The antibody Fv covered a largely helical surface of its target, the type VII secretion system (Wss) protein ESAT-6 from Chloroflexota. A hydrophobic patch lay in the middle of that surface, with charged and polar side chains on either side. All structures and binding outcomes here came from computer prediction, and none was measured in an experiment.

Target sequence: MATTDEKFRALLQDLQELSNYLHGRGDKTRALSQQFAANAQRDASNREFDLNQSRMLDYQHHIWHEIGNKVDQLIKLYEKNN

Starting design: VH: QVQLVQSGAEVKKPGSSVKVSCKASGGSISSHPVSWVRQAPGQGLEWMGWILGDLDYTNYAQKFQGRVIITADESSNTAYMELNSLKSEDTAVYYCAKSSDSLSSLDPFKWELIFDIWGQGTMVTVSS VL: DIVLTQTPLSLPVSLGDQASISCRSSQSLLDSNGNTYLHWYLQKPGQSPKLLIYKVSNRASGVPDRFSGSGSGTDFTLKISRVEAEDLGVYFCSQSYLIESQTFGAGTKLELK

Predicted starting complex, target first:
């Protein structure tokens, strides 16, 4: 059925776009964490704040990738079963 | 061509709050930091903070911690700056500013805080 | 916080003069990758600031070549080879070396004698 198969393929593409968004957000979050870590070395007067921001953002970036990994597992599962 | 259009002038009483909007056209409000900068009459430029909308991450100048709230709404492509507990010394023109994609695009994972796109400014007058 | 000190605060000129504006930073703005985060803005009367020079010496799009920037470490200079009427206004230096603390110089007013 072209309509049912087309809807299924569109759903898989939408899930792939969601995965790309989640991993992309993870990558951007890590980059911001690294900039705060670098700033901690540049100016001692804000070092504690910079290191706290860096650590928090590093934790957050792992969460984004973990969610993206779950979406990736679902995509792989449904591609095999179809 | 990215453009930033701000909300109109406001007259406020001491102790109240103001919320200034900054709508982007021709590009995303969220893909790079949007900064807020103010200028009191006859004075220089004073940075207030920035938001990176894609990460819902804000950074505020120490002077404004606790009084300023910067937000971004992707659906309306608009950033906002709210300043609370207004005083007469908060009378100023408030600007939003950002980097264009061409200035920032060489490394998509580094954010340039170099402002080549500015809103037209919003005059906020605080008087009794 | 990084302090930027501009001199002079007022620069009276005649049209056609060369103008030179100084900005001194309280610490180096050079990162380990060789980038120096010092920028110049012009604010004409009644207008928003406009980017002129970024990262010391790079002219922004549409900026005439009579504008040039130079310097290193903590000492920076903006030069205008021949001042035109459209160049009048206030010039600000700015640093973006610390992403959590952006600062501006106090400004240099370029005005007619």
């Amino acid at each position: 059925m072209a309509t049912t198969d087309e809807k299924f393929r569109a759903l898989l593409q939408d899930l792939q776009e969601l995965s790309n968004y989640l991993h992309g957000r993870g990558d951007k979050t890590r980059a911001l964490s690294q900039q705060f870590a670098a700033n901690a070395q540049r100016d001692a007067s804000n070092r504690e704040f910079d290191l706290n921001q860096s650590r928090m953002l590093d934790y957050q970036h792992h969460i984004w990738h973990e969610i993206g990994n779950k979406v990736d597992q679902l995509i792989k599962l449904y591609e095999k079963n179809n | 061509q990215v453009q930033l259009v701000q909300s109109g002038a406001e007259v406020k009483k001491p102790g109240s709050s103001v919320k200034v909007s900054c709508k982007a056209s021709g590009g995303s409000i969220s893909s790079h930091p949007v900064s807020w900068v103010r200028q009191a009459p006859g004075q220089g430029l004073e940075w207030m903070g920035w938001i990176l909308g894609d990460l819902d991450y804000t950074n505020y100048a120490q002077k404004f911690q606790g009084r300023v709230i910067i937000t971004a709404d992707e659906s309306s492509n608009t950033a906002y700056m709210e300043l609370n507990s207004l005083k007469s010394e908060d009378t100023a023109v408030y600007y939003c500013a950002k980097s264009s994609d061409s200035l920032s695009s060489l490394d998509p994972f580094k954010w340039e805080l170099i402002f080549d796109i500015w809103g037209q400014g919003t005059m906020v007058t605080v008087s009794s | 916080d990084i302090v930027l000190t501009q001199t002079p605060l007022s620069l009276p000129v005649s049209l056609g003069d060369q103008a030179s504006i100084s900005c001194r930073s309280s610490q180096s703005l050079l990162d380990s990758n060789g980038n120096t985060y010092l920028h110049w803005y012009l604010q004409k009367p009644g207008q928003s600031p406009k980017l002129l020079i970024y990262k010391v010496s790079n002219r922004a799009s549409g900026v005439p070549d009579r504008f040039s920037g130079s310097g290193s470490g903590t000492d920076f200079t903006l030069k205008i080879s021949r001042v035109e009427a459209e160049d009048l206004g206030v010039y600000f230096c700015s640093q973006s070396y610390l992403i959590e603390s952006q600062t501006f110089g106090a400004g240099t007013k370029l005005e007619l004698k």

Binder residues are marked HC (heavy chain) or LC (light chain), and unmarked residues belong to the target. Numbering runs sequentially along each chain and follows no antibody scheme.

At the start, CDR-H2 held one end of the site, with HC Asp54 at Arg25 and Lys28, and HC Leu55 and HC Tyr57 flanking Leu32. At the other end, LC Gln27, LC Asp31 and LC Tyr97 gathered around Arg42. Each step mutated the template, meaning the best design so far, and was compared with it.

## Step 1: HC S30N and Y57K

HC S30N with HC Y57K was a large predicted loss. HC Ser30, in CDR-H1, had made no lasting contact, whereas HC Tyr57 had packed against Leu32, Phe36 and Leu57 and hydrogen-bonded to Gln53. The variant could not be placed reliably. A charged lysine probably suited this hydrophobic patch poorly, although it was not tested alone.

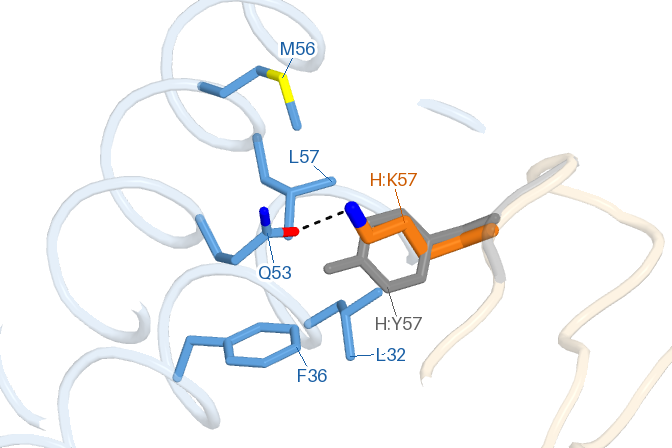
HC Y57K near Leu32, Phe36, Gln53 and Leu57, with the old side chain gray, the new one orange and target residues blue. Dashes in these pictures mark polar contacts in a single prediction; the discussion ignores those that don't recur across predictions.

## Step 2: HC Y57K and LC Y37F

Pairing HC Y57K with LC Y37F also gave a much poorer predicted binder. LC Tyr37, in CDR-L1, had no regular partner on the target, and again no dependable pose emerged. Two losses sharing one mutation made the lysine the likely cause.

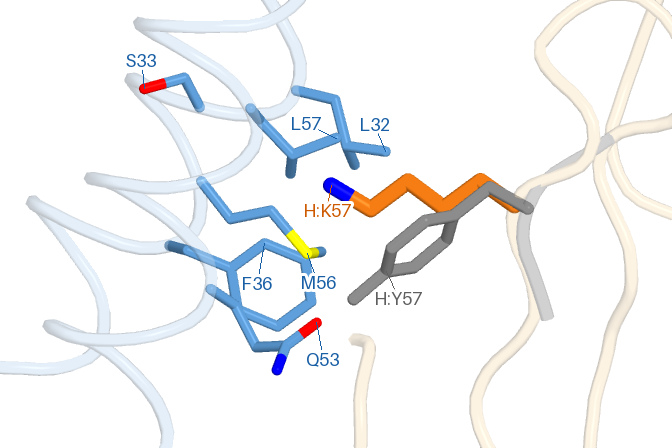
HC Y57K laid onto the earlier design's pose, beside Leu32, Phe36, Gln53 and Leu57.

## Step 3: LC L98G and I99V

LC L98G and LC I99V together were computed to be unfavorable. In CDR-L3, LC Leu98 had rested on Asp43, and LC Ile99 on Gln35 and Phe36. Both mutations removed packing surface, and glycine may have loosened the loop, but the pose was too uncertain to show this.

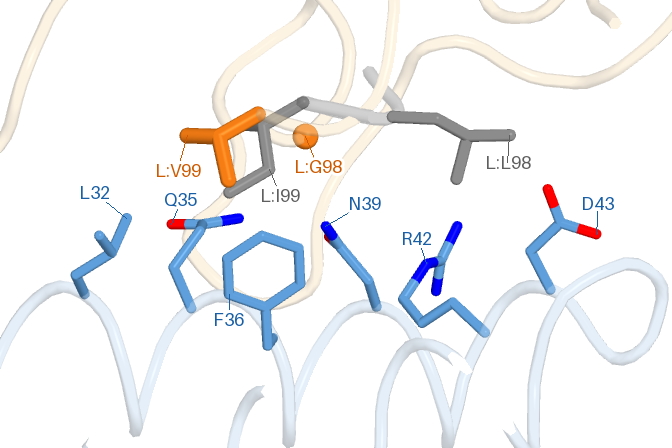
LC L98G and I99V near Gln35, Phe36, Asn39 and Asp43.

## Step 4: HC Y57F and LC L98A

The combination of HC Y57F and LC L98A was expected to reduce affinity. Phenylalanine kept the packing on Leu32, Phe36 and Leu57 but had no hydroxyl to offer Gln53. LC Ala98 only grazed Asn39 and Asp43. Either loss could have outweighed the new packing of LC Asp31 on Arg42.

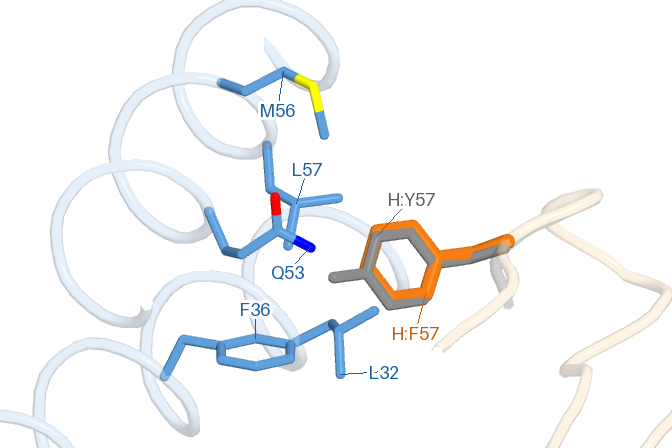
HC Y57F among Leu32, Phe36, Gln53 and Leu57.

## Step 5: HC F109L and LC E100T

HC F109L with LC E100T produced a large predicted gain. In CDR-H3, HC Phe109 had made no stable contact, but the leucine lay against Asp27, Lys28 and Ala31. LC Glu100 had hydrogen-bonded to Asn39 while sitting close to the like charge of Asp50. Neutral threonine kept that bond, added one to Asn46 and packed on Phe36, and the LC Ile99 backbone also bonded to Asn39.

Relief of repulsion and extra packing both plausibly contributed. The two mutations were carried forward in the new template.

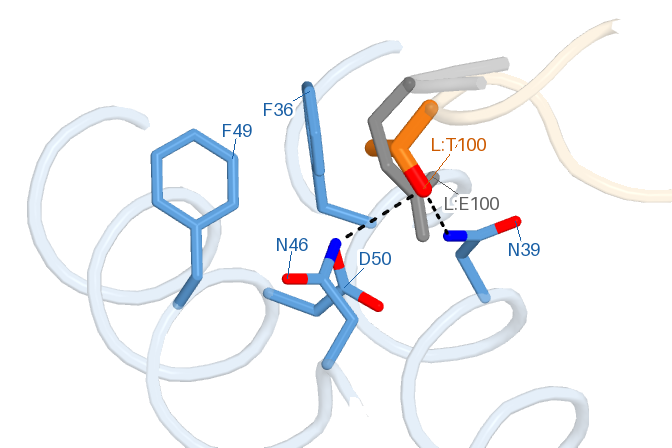
LC E100T with Phe36, Asn39, Asn46 and Asp50.

## Step 6: HC S30N and P108D

Adding HC S30N and HC P108D made a better predicted binder. HC Pro108, in CDR-H3, had only brushed Lys28, and neither new residue touched the target consistently. LC Thr100 even lost its bond to Asn46, so the contacts did not explain the gain. Both mutations entered the template.

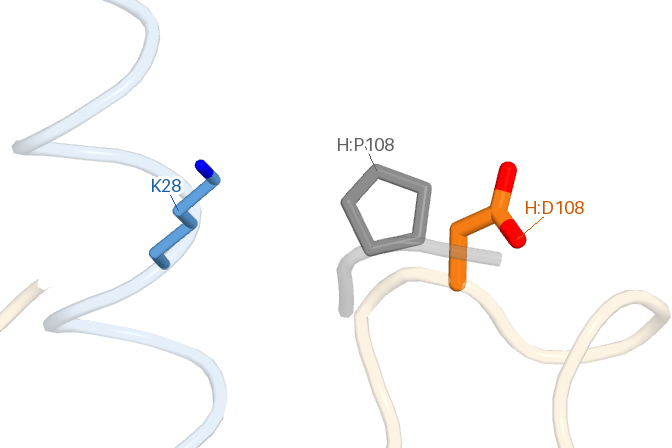
HC P108D near Lys28.

## Step 7: HC L109P and K110L

HC L109P and HC K110L were predicted to be harmless as a pair. Proline gave up the packing on Asp27 and Lys28, while leucine at HC position 110 reached Gln35, which the lysine had not engaged. One contact may have paid for the other, and the template stayed as it was.

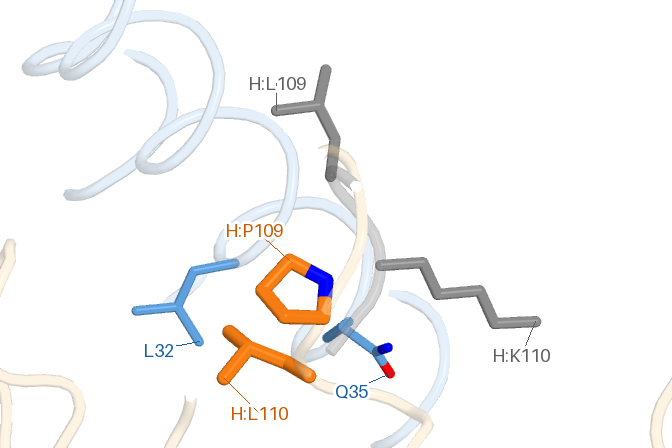
HC L109P and K110L near Leu32 and Gln35, with the old binder laid onto the new pose.

## Step 8: HC Y57F and LC L98A

On the current template, HC Y57F with LC L98A was again a predicted loss. The Gln53 hydrogen bond disappeared as before, and alanine surrendered the packing of LC Leu98, which by now covered both Arg42 and Asp43. A new bond from LC Ser101 to Asp43 was evidently too little compensation.

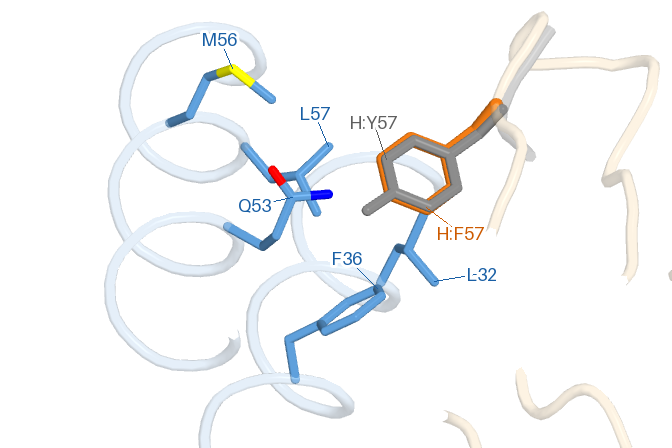
HC Y57F beside Leu32, Phe36, Gln53 and Leu57.

## Step 9: LC D31E and L98Y

LC D31E plus LC L98Y was computed to be strongly unfavorable. The longer glutamate kept the salt bridge to Arg42 and packed against it. Tyrosine retained the leucine's partners, added Asn39 and hydrogen-bonded to the Arg42 backbone, while LC Gln27 lost its own bond to that backbone. The larger side chains may have crowded a site that already fitted, so added contacts were no guarantee of improvement.

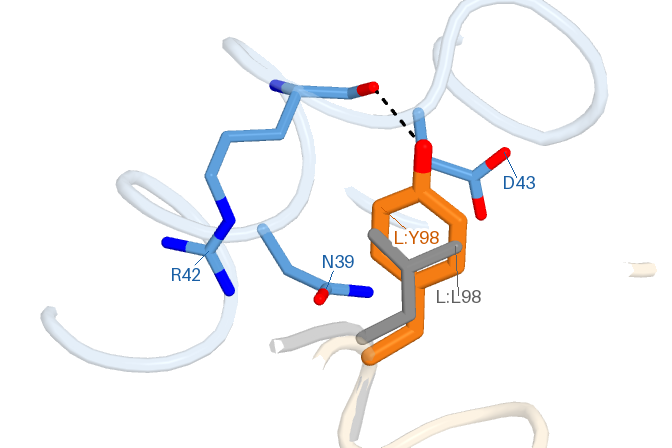
LC L98Y next to Asn39, Arg42 and Asp43.

## Step 10: HC L55R and L109P

HC L55R combined with HC L109P was expected to reduce affinity sharply. HC Leu55 had packed on Arg25, Lys28, Thr29 and Leu32, with a backbone hydrogen bond to Arg25. Arginine kept none of this, and HC Pro109 scarcely reached Ala31. The binder shifted, separating HC Tyr57 from Phe36 and Gln53, and LC Gln27 from Arg42.

Since the proline had been tolerated in step 7, albeit with another partner, suspicion fell on placing a positive charge beside Arg25 and Lys28.

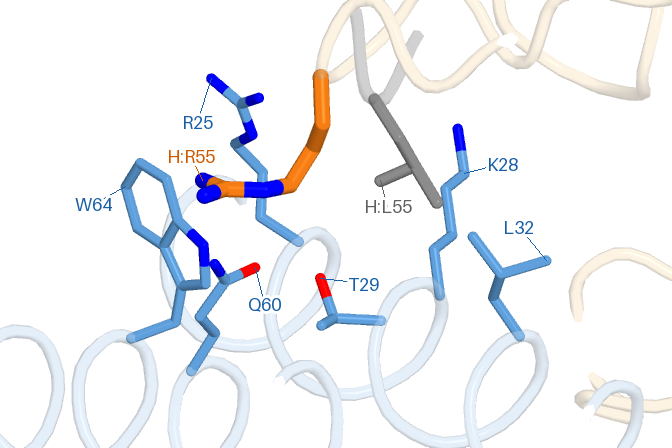
HC L55R near Arg25, Lys28, Thr29 and Leu32.

## Step 11: HC Y57I and LC T100Y

With HC Y57I and LC T100Y, the Fv was a far poorer predicted binder. Both original residues had packed on Phe36 and made a hydrogen bond, to Gln53 and Asn39 respectively. Isoleucine could not supply its bond, and tyrosine may have been too bulky for the threonine's place. With no trustworthy pose, these remained inferences.

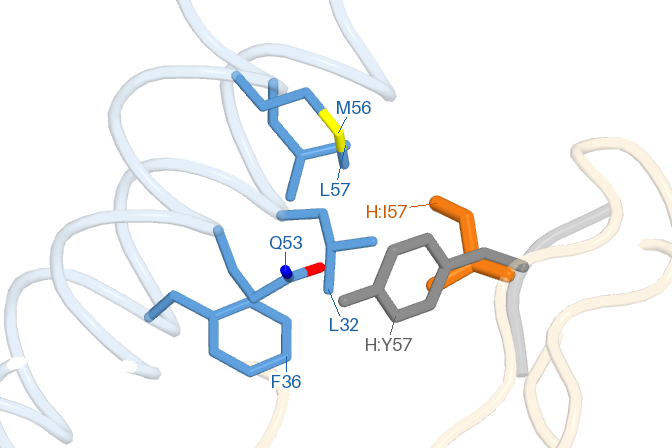
HC Y57I laid onto the earlier design's pose, near Leu32, Phe36, Gln53 and Leu57.

## Step 12: HC Y57L and LC Y97N

HC Y57L and LC Y97N brought a large predicted loss. Leucine retained only Phe36 of the tyrosine's partners. LC Tyr97 had packed on Arg42 and bonded to it through the backbone, but asparagine hardly met it. The binder moved and found new contacts with Arg25, Phe36 and Gln53, yet HC Asp54 lost its Lys28 salt bridge and HC Leu55 left Lys28 and Leu32. Both ends of the site appeared to have loosened.

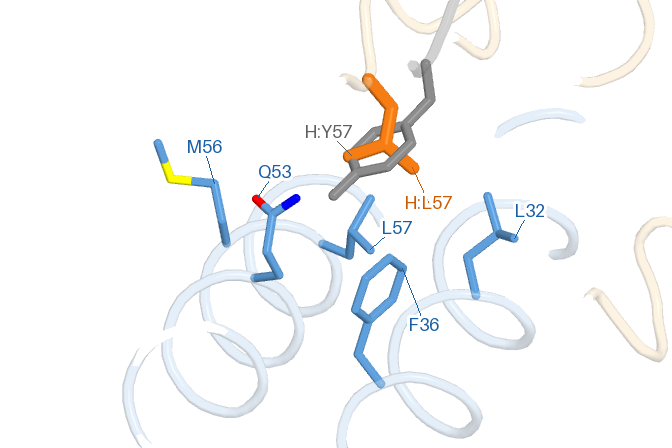
HC Y57L with Leu32, Phe36, Gln53 and Leu57.

## Step 13: HC Y57Q and LC Y37V

HC Y57Q with LC Y37V was computed to be neutral. Glutamine still packed on Leu32 and Leu57, though without the Gln53 bond, and HC Trp50 took over Phe36. Valine dropped the faint contact of LC Tyr37 with Arg42. LC Asp31 lost its Arg42 salt bridge, while HC Asp56 gained one with Arg25.

A ring at HC position 57 was therefore not essential, perhaps because neighbors could compensate. Neither mutation was kept.

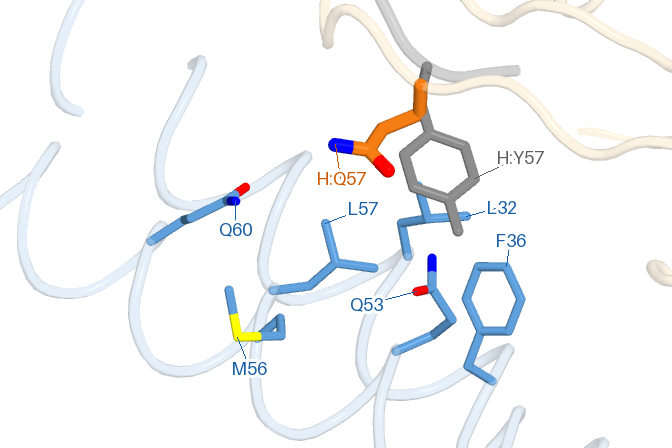
HC Y57Q among Leu32, Phe36, Gln53 and Leu57.

## Step 14: HC L109G and LC Y97K

HC L109G together with LC Y97K was predicted to be harmful. Glycine had no side chain to lay on Asp27 and Lys28. Lysine preserved the tyrosine's packing and backbone bond with Arg42, but brought a positive charge near the arginine, and the LC Gln27 bond vanished. Either mutation could have been responsible.

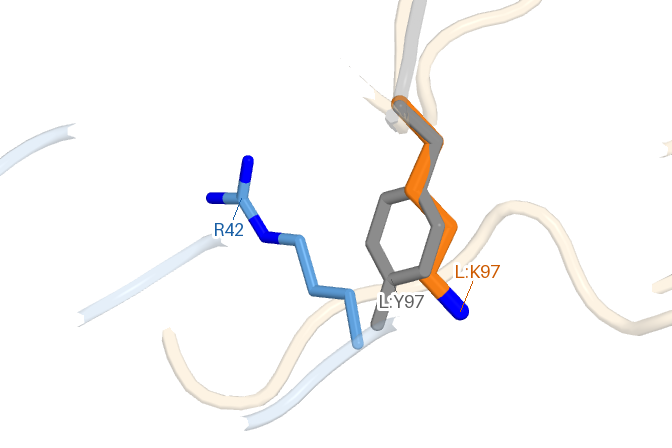
LC Y97K beside Arg42.

## Step 15: LC L98W and I99H

LC L98W and LC I99H were computed to be highly unfavorable. Tryptophan left Arg42 and Asp43 for Ser45. Histidine kept Phe36 and bonded to Asp50, but lost the isoleucine's hold on Gln35 and Asn39. The rings seemed to have displaced the binder, bringing HC Lys110 near the like charge of Arg42. New bonds formed to Gln35 and Asn46, but CDR-H3 packing on Lys28 and Leu32 was lost, as was the LC Gln27 bond.

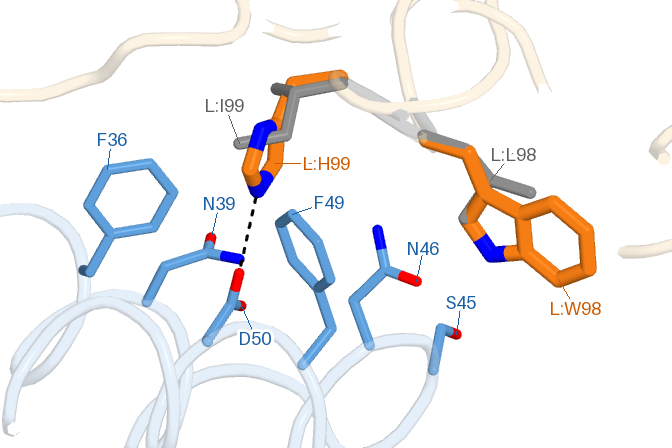
LC L98W and I99H near Phe36, Asn39, Ser45 and Asp50, with the old binder laid onto the new pose.

## Step 16: HC W50Y and LC Y97E

HC W50Y with LC Y97E yielded a poorer predicted binder. HC position 50 stayed marginal, skimming Phe36 in place of Leu32. Glutamate still packed on Arg42 and exchanged the backbone bond for a salt bridge. Meanwhile HC Leu55 and HC Trp111 came off Leu32, and HC Leu109 off Lys28. These losses may have outweighed the charge pair, new packing of HC Leu52 on Leu32 and new CDR-H3 backbone bonds to Gln35.

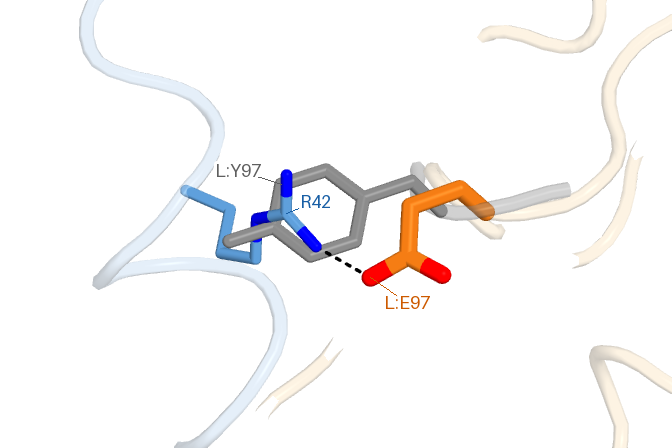
LC Y97E beside Arg42.

## Step 17: HC D108P and W111Y

HC D108P and HC W111Y left predicted affinity about unchanged. HC position 108 stayed clear of the target. HC Trp111 had packed only on Leu32, whereas tyrosine also covered Lys28, Ala31 and Gln35 and made hydrogen bonds involving the Lys28 backbone and Gln35. Any benefit may have been offset by restoring the proline or by HC Leu109 leaving Lys28. The template was retained.

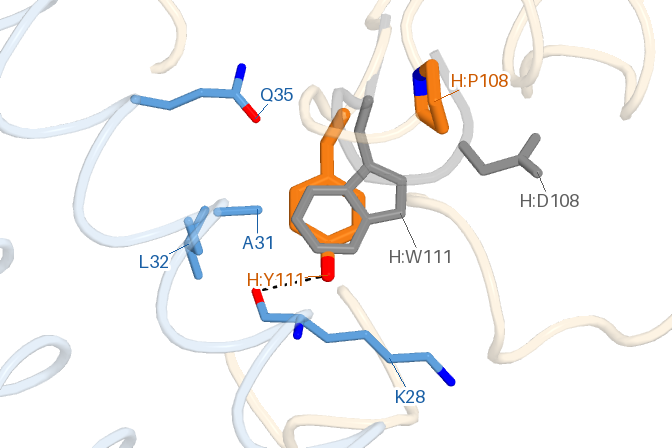
HC W111Y and D108P with Lys28, Ala31, Leu32 and Gln35.

## Step 18: HC D54N and LC L98F

HC D54N alongside LC L98F was predicted to be very harmful. Uncharged asparagine could not form the salt bridge to Lys28, and HC Leu109 also slipped from that lysine. Phenylalanine packed on Arg42 and Asp43 as leucine had, but the LC Gln27 bond broke, as it had with the other rings at LC position 98. The missing charge and the added bulk were both plausible causes.

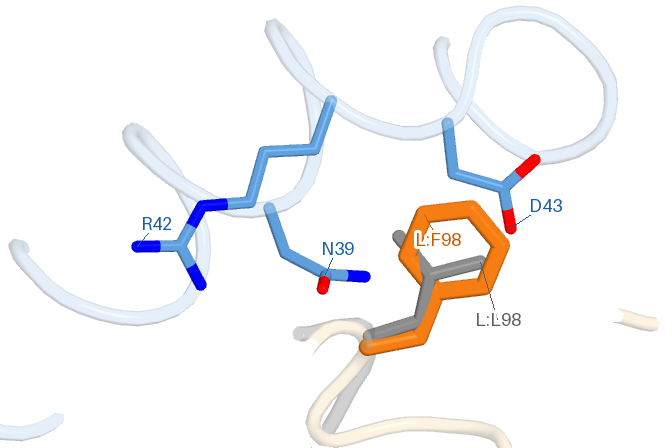
LC L98F near Asn39, Arg42 and Asp43.

## The final design and what the target wanted

The best design was the template from step 6, carrying HC S30N, P108D and F109L and LC E100T. It was a far better predicted binder than the start, with an interface modelled at moderate confidence.

Final design: VH: QVQLVQSGAEVKKPGSSVKVSCKASGGSINSHPVSWVRQAPGQGLEWMGWILGDLDYTNYAQKFQGRVIITADESSNTAYMELNSLKSEDTAVYYCAKSSDSLSSLDDLKWELIFDIWGQGTMVTVSS VL: DIVLTQTPLSLPVSLGDQASISCRSSQSLLDSNGNTYLHWYLQKPGQSPKLLIYKVSNRASGVPDRFSGSGSGTDFTLKISRVEAEDLGVYFCSQSYLITSQTFGAGTKLELK

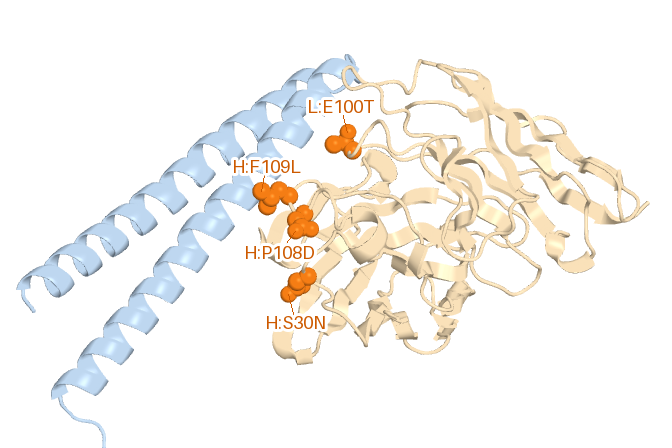
The whole final complex, with the target pale blue, the binder pale orange and the side chains that differ from the start as orange spheres.

Mutations always came in pairs, so preferences at single positions were inferred. Near Arg25 and Lys28, the predictions favored an acid at HC position 54 and leucines at HC positions 55 and 109. Over Leu32, Phe36 and Leu57, they favored HC Tyr57, which combined broad packing with a bond to Gln53, although glutamine was tolerated in one pairing. Either tryptophan or tyrosine served at HC position 111.

On the light chain, the predictions favored keeping LC Gln27, LC Asp31 and LC Tyr97 around Arg42, with a medium-sized aliphatic leucine at LC position 98. Along Phe36 and Asn39, they favored LC Ile99 and a small, neutral hydrogen-bonding residue such as LC Thr100. They argued against positive charges at HC positions 55 and 57, an acid close to Asp50, and either tiny or aromatic side chains at LC position 98.